Substitutions in a minibinder against a Clostridioides difficile DUF4116 protein

The target is a DUF4116 domain-containing protein from Clostridioides difficile, possibly just one domain of it.

Target sequence: MNNYDIDLEMVKENGMDIVFIEEQTEEICLIAVGENGMALQYVENQTNKICLEAIRQNPMSLRDVIKQTYIMCLEAVRKKRISS

Starting binder sequence: MKTVEEFIRFAISVAPELARRGKKEQIKRARRAMRRVAEISGSSSPEVRRALEELDEAVDRDVRIVERAERR

Folding the sequences together gives this model.
Amino acid sequence: MNNYDIDLEMVKENGMDIVFIEEQTEEICLIAVGENGMALQYVENQTNKICLEAIRQNPMSLRDVIKQTYIMCLEAVRKKRISS
Amino acid sequence: MKTVEEFIRFAISVAPELARRGKKEQIKRARRAMRRVAEISGSSSPEVRRALEELDEAVDRDVRIVERAERR
């Protein structure tokens, strides 16, 4: 089993474990925030794709976005209304 | 290729920053995460056991730092 497979298994079991991963590839980050949107706070390179995935999982993740965009805010509001 | 010890060393290196941010539960999580890495890797050498003990000590120290700050 290689190091990448270990990293994948960690974040699949608990997305918050992204903080203990030295090489945060986009795939690893997407899996982590998809498992738990709050993992976004530990993502070093917050691409728009990663942020939107985190917000989809948990709209409160918007609070952890370093560089918020209008589209992210709209998605957070949309998701909150749907969950009610 | 990283060894299990190197995974654990990285977790130890992250713990003080988590403490500065007040992330007590995430610091404690390091213990379970690194034991899981050892399980996945099938590693149980004396070197791995020593590294896990060092992680336990670092976790305890940094959790106490956060707990003192919470009492203020």
């Amino acid at each position: 089993m290689n190091n990448y497979d270990i990293d994948l298994e960690m974040v699949k079991e608990n997305g918050m474990d992204i903080v203990f991963i030295e090489e945060q590839t986009e795939e690893i980050c997407l899996i982590a925030v998809g498992e738990n949107g709050m993992a976004l706070q530990y993502v070093e390179n917050q691409t728009n794709k990663i942020c939107l995935e985190a917000i989809r999982q948990n709209p409160m993740s918007l609070r952890d976005v370093i560089k918020q965009t209008y589209i992210m805010c709209l998605e957070a509001v949309r998701k909150k209304r749907i969950s009610s | 290729m990283k060894t299990v010890e190197e995974f654990i060393r990285f977790a130890i290196s992250v713990a003080p920053e988590l403490a500065r941010r007040g992330k007590k539960e995430q610091i404690k999580r390091a213990r379970r995460a690194m034991r899981r890495v050892a399980e996945i890797s099938g590693s149980s050498s004396p070197e791995v056991r020593r590294a896990l003990e060092e992680l336990d000590e670092a976790v305890d120290r940094d959790v106490r730092i956060v707990e003192r700050a919470e009492r203020r």

All structures and outcomes here come from computation, and none from an assay.

The first mutant changes F to Y at position 7 and R to Y at position 36. The binder's F7 rests against the target's N3 and I6, while R36 forms a salt bridge with the target's E13. Here's my read on the pair: probably a large loss in affinity. The model cannot place this binder reliably. Tyrosine has no positive charge to offer E13, which may matter, but either substitution could be responsible. The starting design remains the baseline.

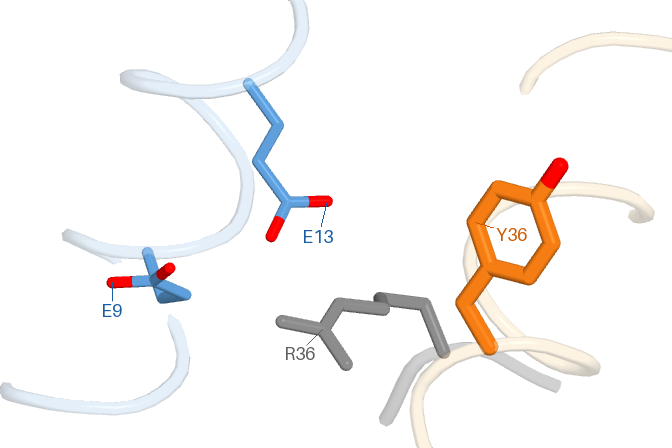
R to Y at position 36, overlaid on the baseline pose near target E9 and E13, with the old side chain gray, the new one orange and target residues blue. These views use one predicted model apiece and draw its polar contacts as dashes; the text goes by what most predictions agree on, which may be fewer bonds.

Next come A to V at position 15 and R to E at position 29. A15 has no steady contact, whereas R29 touches the target's N14, D17 and F20 and pairs with the charge on D17. In silico, predicted affinity improves over the baseline, and both substitutions carry forward. V15 still makes no steady contact, E29 puts a negative charge beside D17, and the binder's V14 now reaches F20. Trading a salt bridge for repulsion hardly explains a gain. A subtle shift in helix packing might, though neither substitution can be credited alone.

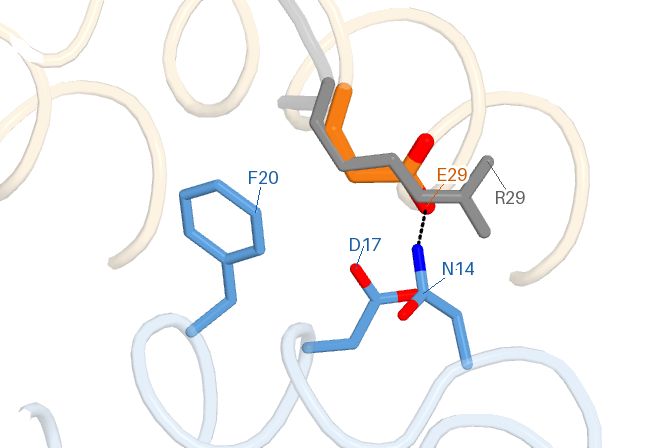
R to E at position 29, with target N14, D17 and F20.

On that new baseline, take A to V at position 30 and I to E at position 40. A30 lies against the target's F20, and I40 against its M1 and E9. If the binder takes on both, its engagement is predicted to be badly impaired. No dependable complex emerges. Valine could crowd F20, and glutamate could be repelled by E9, but this mutant cannot separate those explanations.

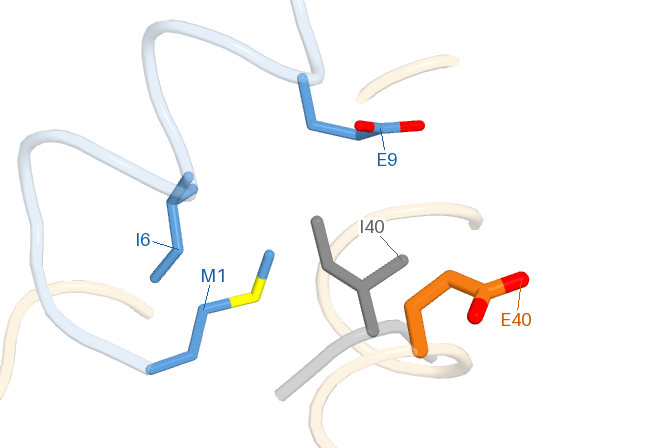
I to E at position 40, overlaid on the baseline pose near target M1, I6 and E9.

Now consider Q to E at position 26 with A to K at position 33. Q26 contacts the target's V19 and Y42, and A33 contacts its F20. My read is a large drop in predicted affinity. E26 hydrogen bonds to Y42, and K33 touches M10 and forms salt bridges with E13 and D17. The binder's F7 also reaches D7, while its I40 loses E9. The new polar contacts look attractive, but perhaps they cannot repay the lost packing against V19 and F20.

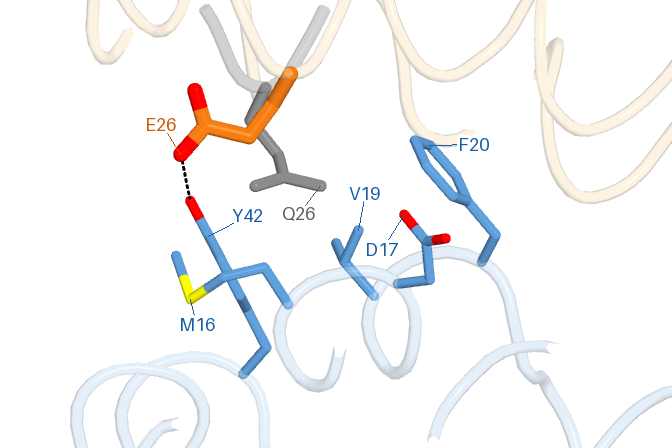
Q to E at position 26, with target M16, D17, V19, F20 and Y42.

The next mutant is F to V at position 10. The binder's F10 spans the target's F20, I21 and E22. In silico, affinity falls far below the baseline's, and the binding arrangement becomes uncertain. Since this substitution comes alone, the loss belongs to position 10. Valine is probably too short to cover the surface that the aromatic ring does.

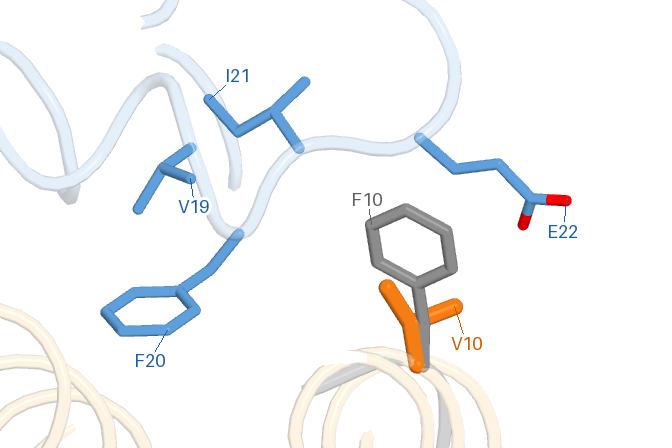
F to V at position 10, overlaid on the baseline pose near target V19, F20, I21 and E22.

Another pair is Q to A at position 26 and M to F at position 34. Q26 leans on the target's V19 and Y42, while M34 only grazes M10 and F20. With these substitutions, engagement is expected to be severely impaired. The model finds no convincing fit. Alanine may lack the reach of glutamine, or a rigid ring may not fit where the flexible methionine sits.

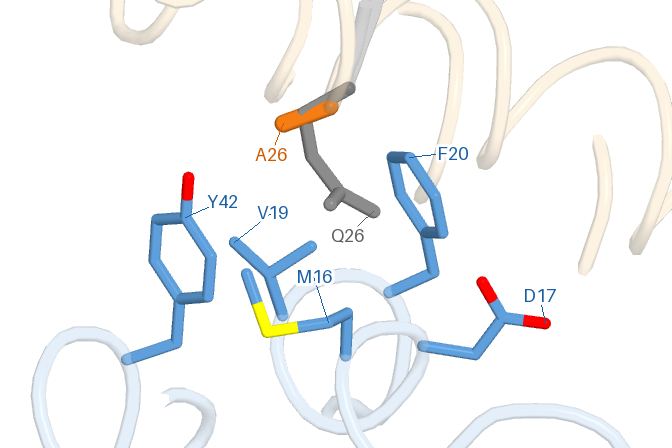
Q to A at position 26, overlaid on the baseline pose near target M16, D17, V19, F20 and Y42.

Then there is A to P at position 11, where the alanine in the binder's first helix just brushes the target's F20. Here's my read: probably a loss in modelled affinity. P11 actually makes fuller contact with F20. The likely cost is in the backbone, because proline cannot donate the hydrogen bond that a helix needs and tends to bend it.

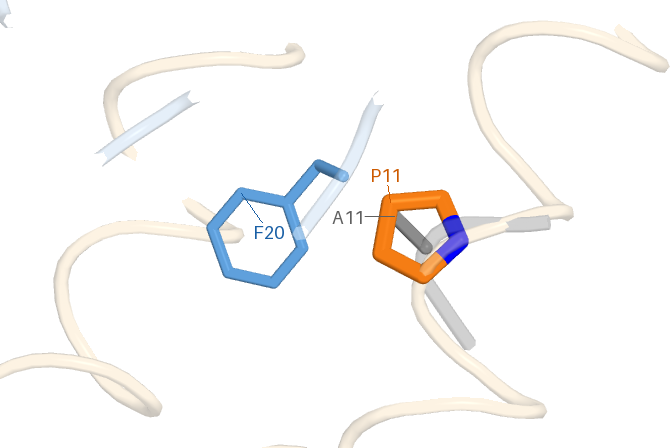
A to P at position 11, with target F20.

Further along that helix is R to S at position 21. R21 has only glancing contact with the target's Q41 and Y42. In silico, this mutant's affinity declines sharply, with no trustworthy placement on the target. Such light contacts don't explain so large an effect. Serine is short and a poorer helix former, so it may unsettle this end of the helix.

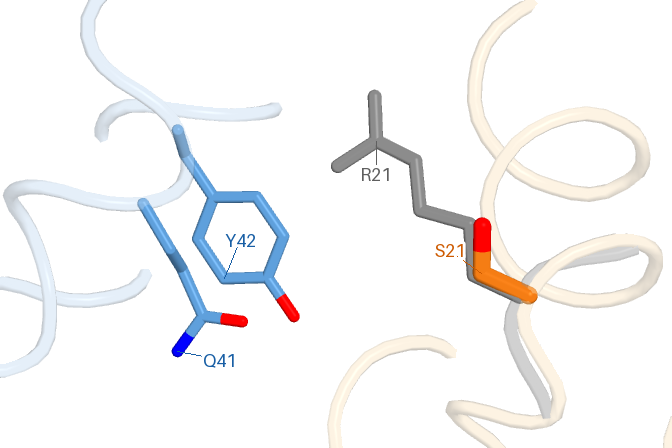
R to S at position 21, overlaid on the baseline pose near target Q41 and Y42.

Back on the second helix, the substitution is R to L at position 36. In the baseline, R36 forms salt bridges with the target's E9 and E13. If the binder takes on leucine here, its predicted engagement is greatly weakened. The model again fails to settle on a complex. Neither leucine nor the earlier tyrosine can balance those glutamates, which suggests that this position needs its positive charge.

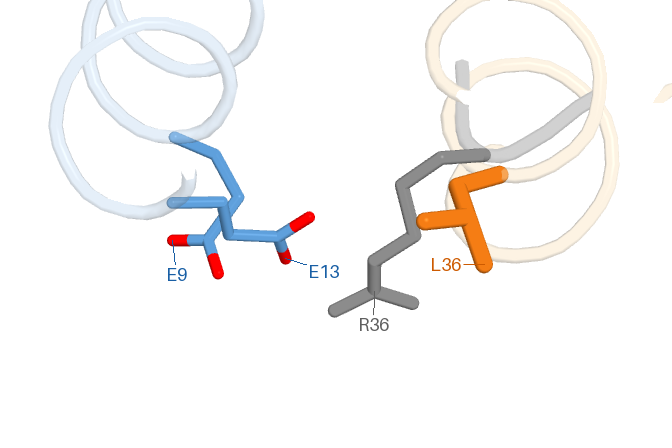
R to L at position 36, overlaid on the baseline pose near target E9 and E13.

The following mutant combines F to M at position 7 with A to N at position 11. F7 sits against the target's N3 and I6, and A11 skims F20. My read on this prediction: probably no real difference in affinity, so the baseline stays. M7 keeps the phenylalanine's partners, and N11 touches F20 and hydrogen bonds to its backbone. The binder's Q26 and M34 gain contact with F20, and R36 with M10, but F10 loses F20 and I21, and V14 loses F20. The gains and losses may simply cancel.

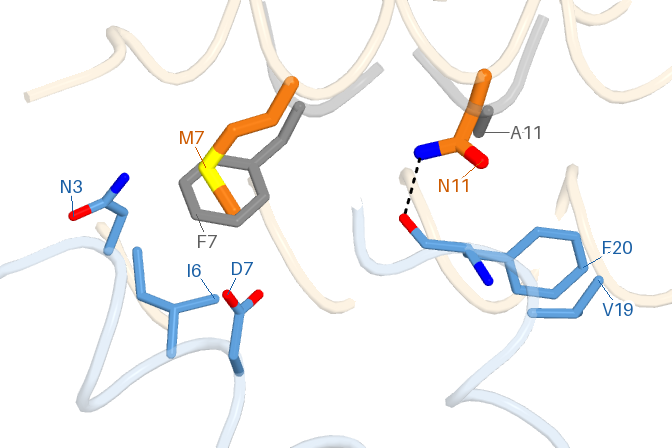
F to M at position 7 and A to N at position 11, with target N3, I6, D7, V19 and F20.

Next are R to V at position 21 and E to A at position 29. R21 lightly touches the target's Q41 and Y42, and E29 sits near the like-charged D17. In silico, affinity drops steeply, leaving no credible bound structure. Removing the repulsion is evidently not enough to offset whatever is lost. Valine, like serine, is short and not ideal in a helix, so position 21 could be the problem, although A29 may contribute.

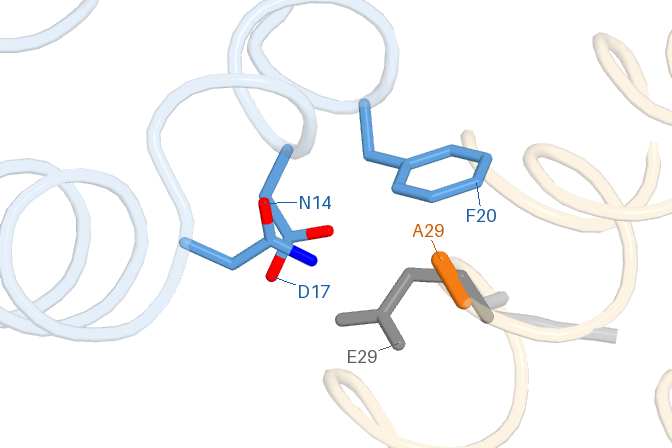
E to A at position 29, overlaid on the baseline pose near target N14, D17 and F20.

Now take F to R at position 7, again replacing the ring that contacts the target's N3 and I6. With arginine here, engagement is predicted to be enhanced, and this mutant becomes the baseline. R7 retains the contact with I6, hydrogen bonds to both the side chain and backbone of N3, and forms a salt bridge with D7. The binder's A11 also settles against F20, and its I40 against I6. Arginine probably suits this mixed surface because its long stem does the packing while its charged tip engages polar groups that phenylalanine and methionine cannot.

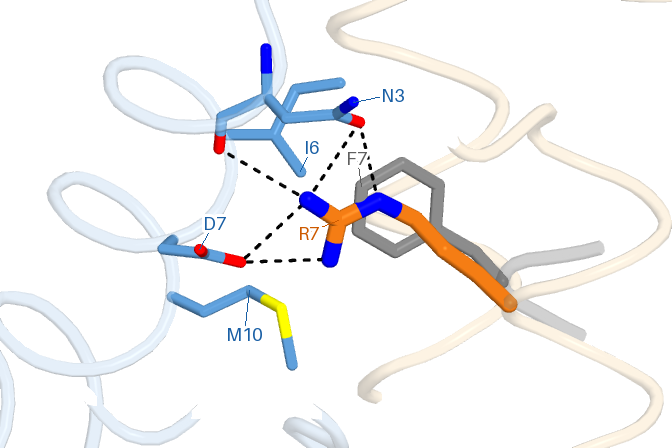
F to R at position 7, with target N3, I6, D7 and M10.

From there, the mutant is E to W at position 29 plus I to Y at position 40. In this baseline, E29 hydrogen bonds to the target's N14 and touches D17, while I40 contacts M1, I6 and E9. Here's my read: probably a loss in computed affinity. W29 lies against N14 and M16 without the hydrogen bond. Y40 keeps M1 and I6 and adds a backbone hydrogen bond with M1. However, the binder's R7 loses I6 and its bond to the N3 backbone, and A11 loses F20. The extra bulk at one or both sites may be shifting the first helix.

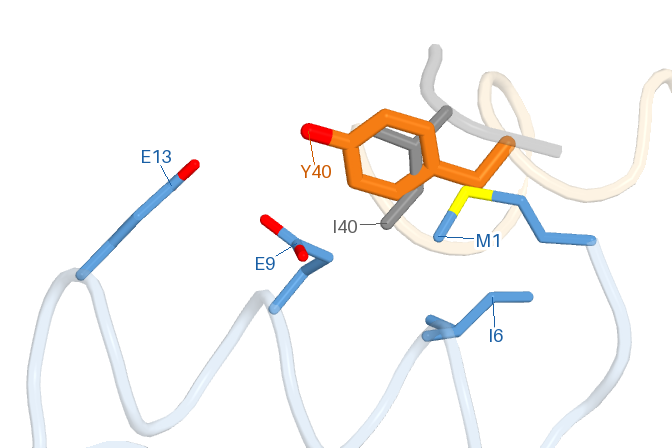
I to Y at position 40, with target M1, I6, E9 and E13.

Consider next F to I at position 10 and R to G at position 32. F10 covers the target's F20, I21 and E22, and R32 makes salt bridges with E13 and D17. In silico, affinity ends up far below the baseline's. I10 keeps only E22, and G32 has no lasting contact. The binder's R36 swaps E13 for D17, M34 gains F20, and I40 loses I6. The shrunken footprint at position 10 fits the valine result, but glycine also removes a charge and may loosen the helix, so both could contribute.

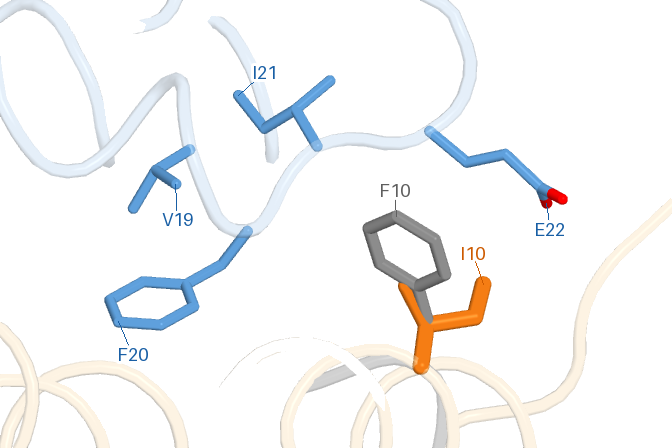
F to I at position 10, with target V19, F20, I21 and E22.

The next substitution is Q to Y at position 26. Here Q26 hydrogen bonds to the backbone of the target's M16 and nestles against V19 and Y42. If the binder takes on tyrosine, its engagement is expected to suffer heavily. Y26 touches only M16. Elsewhere, the binder's R7 loses I6, and the hydrogen bonds from K23 to Q41 and from E29 to N14 disappear. This site probably needs a slim, neutral side chain that can donate a hydrogen bond, which also fits the glutamate and alanine mutants.

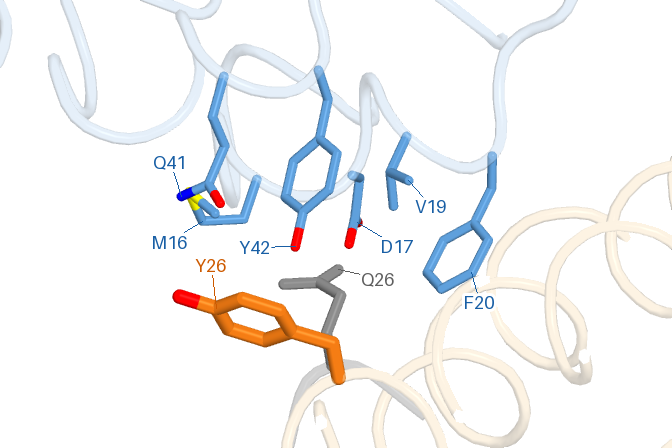
Q to Y at position 26, with target M16, D17, V19, F20, Q41 and Y42.

Then come K to Q at position 2 and R to L at position 21. K2, in the binder's opening loop, has a backbone hydrogen bond to the target's N3 and a salt bridge with E22, while R21 rests on Y42. My read is no real difference in predicted affinity, and the baseline stands. Q2 keeps the N3 bond and hydrogen bonds to E22. L21 has no steady contact, and the binder's I40 loses I6. Leucine favors helices more than serine or valine does, so position 21 may matter mainly for supporting the fold, though this baseline also differs by having R7.

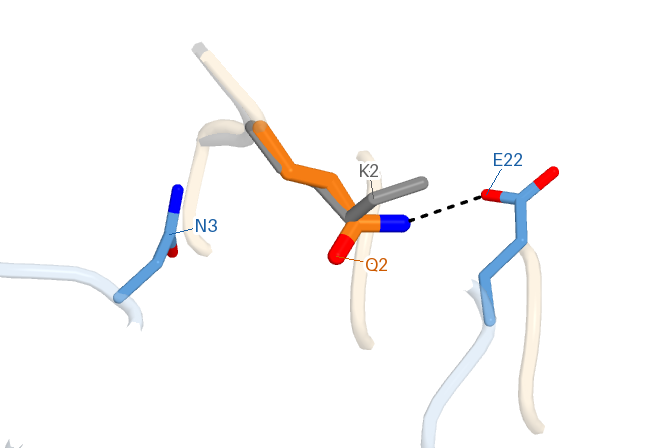
K to Q at position 2, with target N3 and E22.

Another mutant puts K to H at position 2, replacing the lysine that binds the target's N3 and E22. In silico, its affinity is on par with the baseline's, and it is not carried forward. H2 instead touches and hydrogen bonds to the target's E23, while the binder's R21 loses Y42. This loop seems flexible enough to find another polar partner.

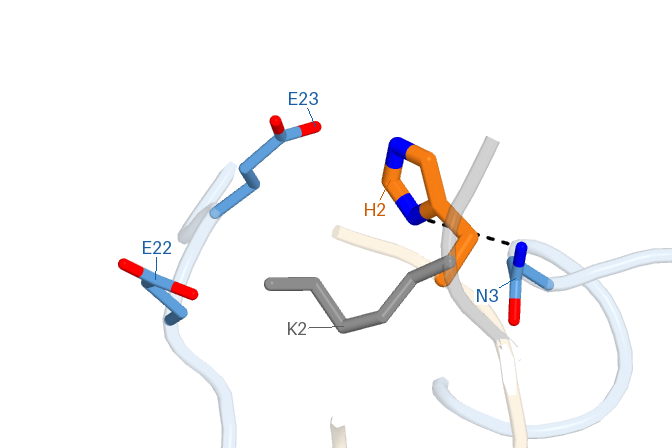
K to H at position 2, with target N3, E22 and E23.

The best design overall carries F to R at position 7, A to V at position 15 and R to E at position 29. Its interface is modelled with confidence, and its predicted binding is far better than the starting design's.

Final binder sequence: MKTVEERIRFAISVVPELARRGKKEQIKEARRAMRRVAEISGSSSPEVRRALEELDEAVDRDVRIVERAERR

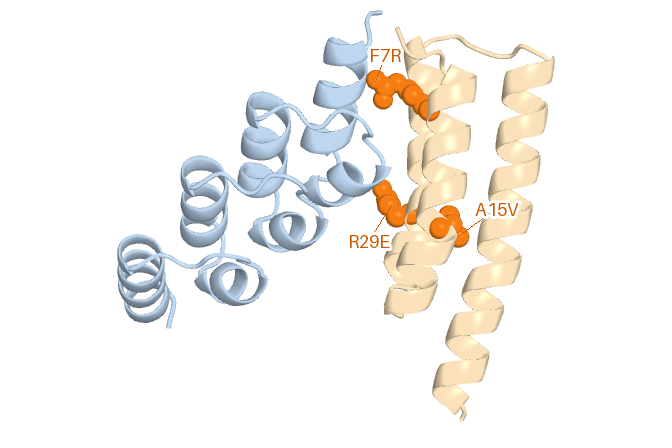
The whole final complex, with the target pale blue, the binder pale orange and the side chains that differ from the start as orange spheres.

The predictions favor a binder that surrounds the target's F20 with nonpolar side chains and meets the nearby acidic residues with arginines. On the binder, that means a large aromatic at position 10, supported by V14, L18 and small residues at 11, 30 and 33. R7 serves the target's N3, I6 and D7, and R36 serves E9 and E13. R32 adds salt bridges to E13 and D17, though it is never tested alone. Glutamine is favored at 26, beside the target's M16, V19 and Y42, while V37 and I40 cover the area around I6. V15 and E29 are supported only as a pair. Position 2 accepts other polar residues, and position 21 appears to want a good helix former.

The predictions argue against shrinking position 10, neutralizing 36, and putting proline at 11, serine at 21 or tyrosine at 26. More tentatively, they discourage extra bulk at 30 and 33, an acid at 40, and salt bridges gained at the expense of packing around F20.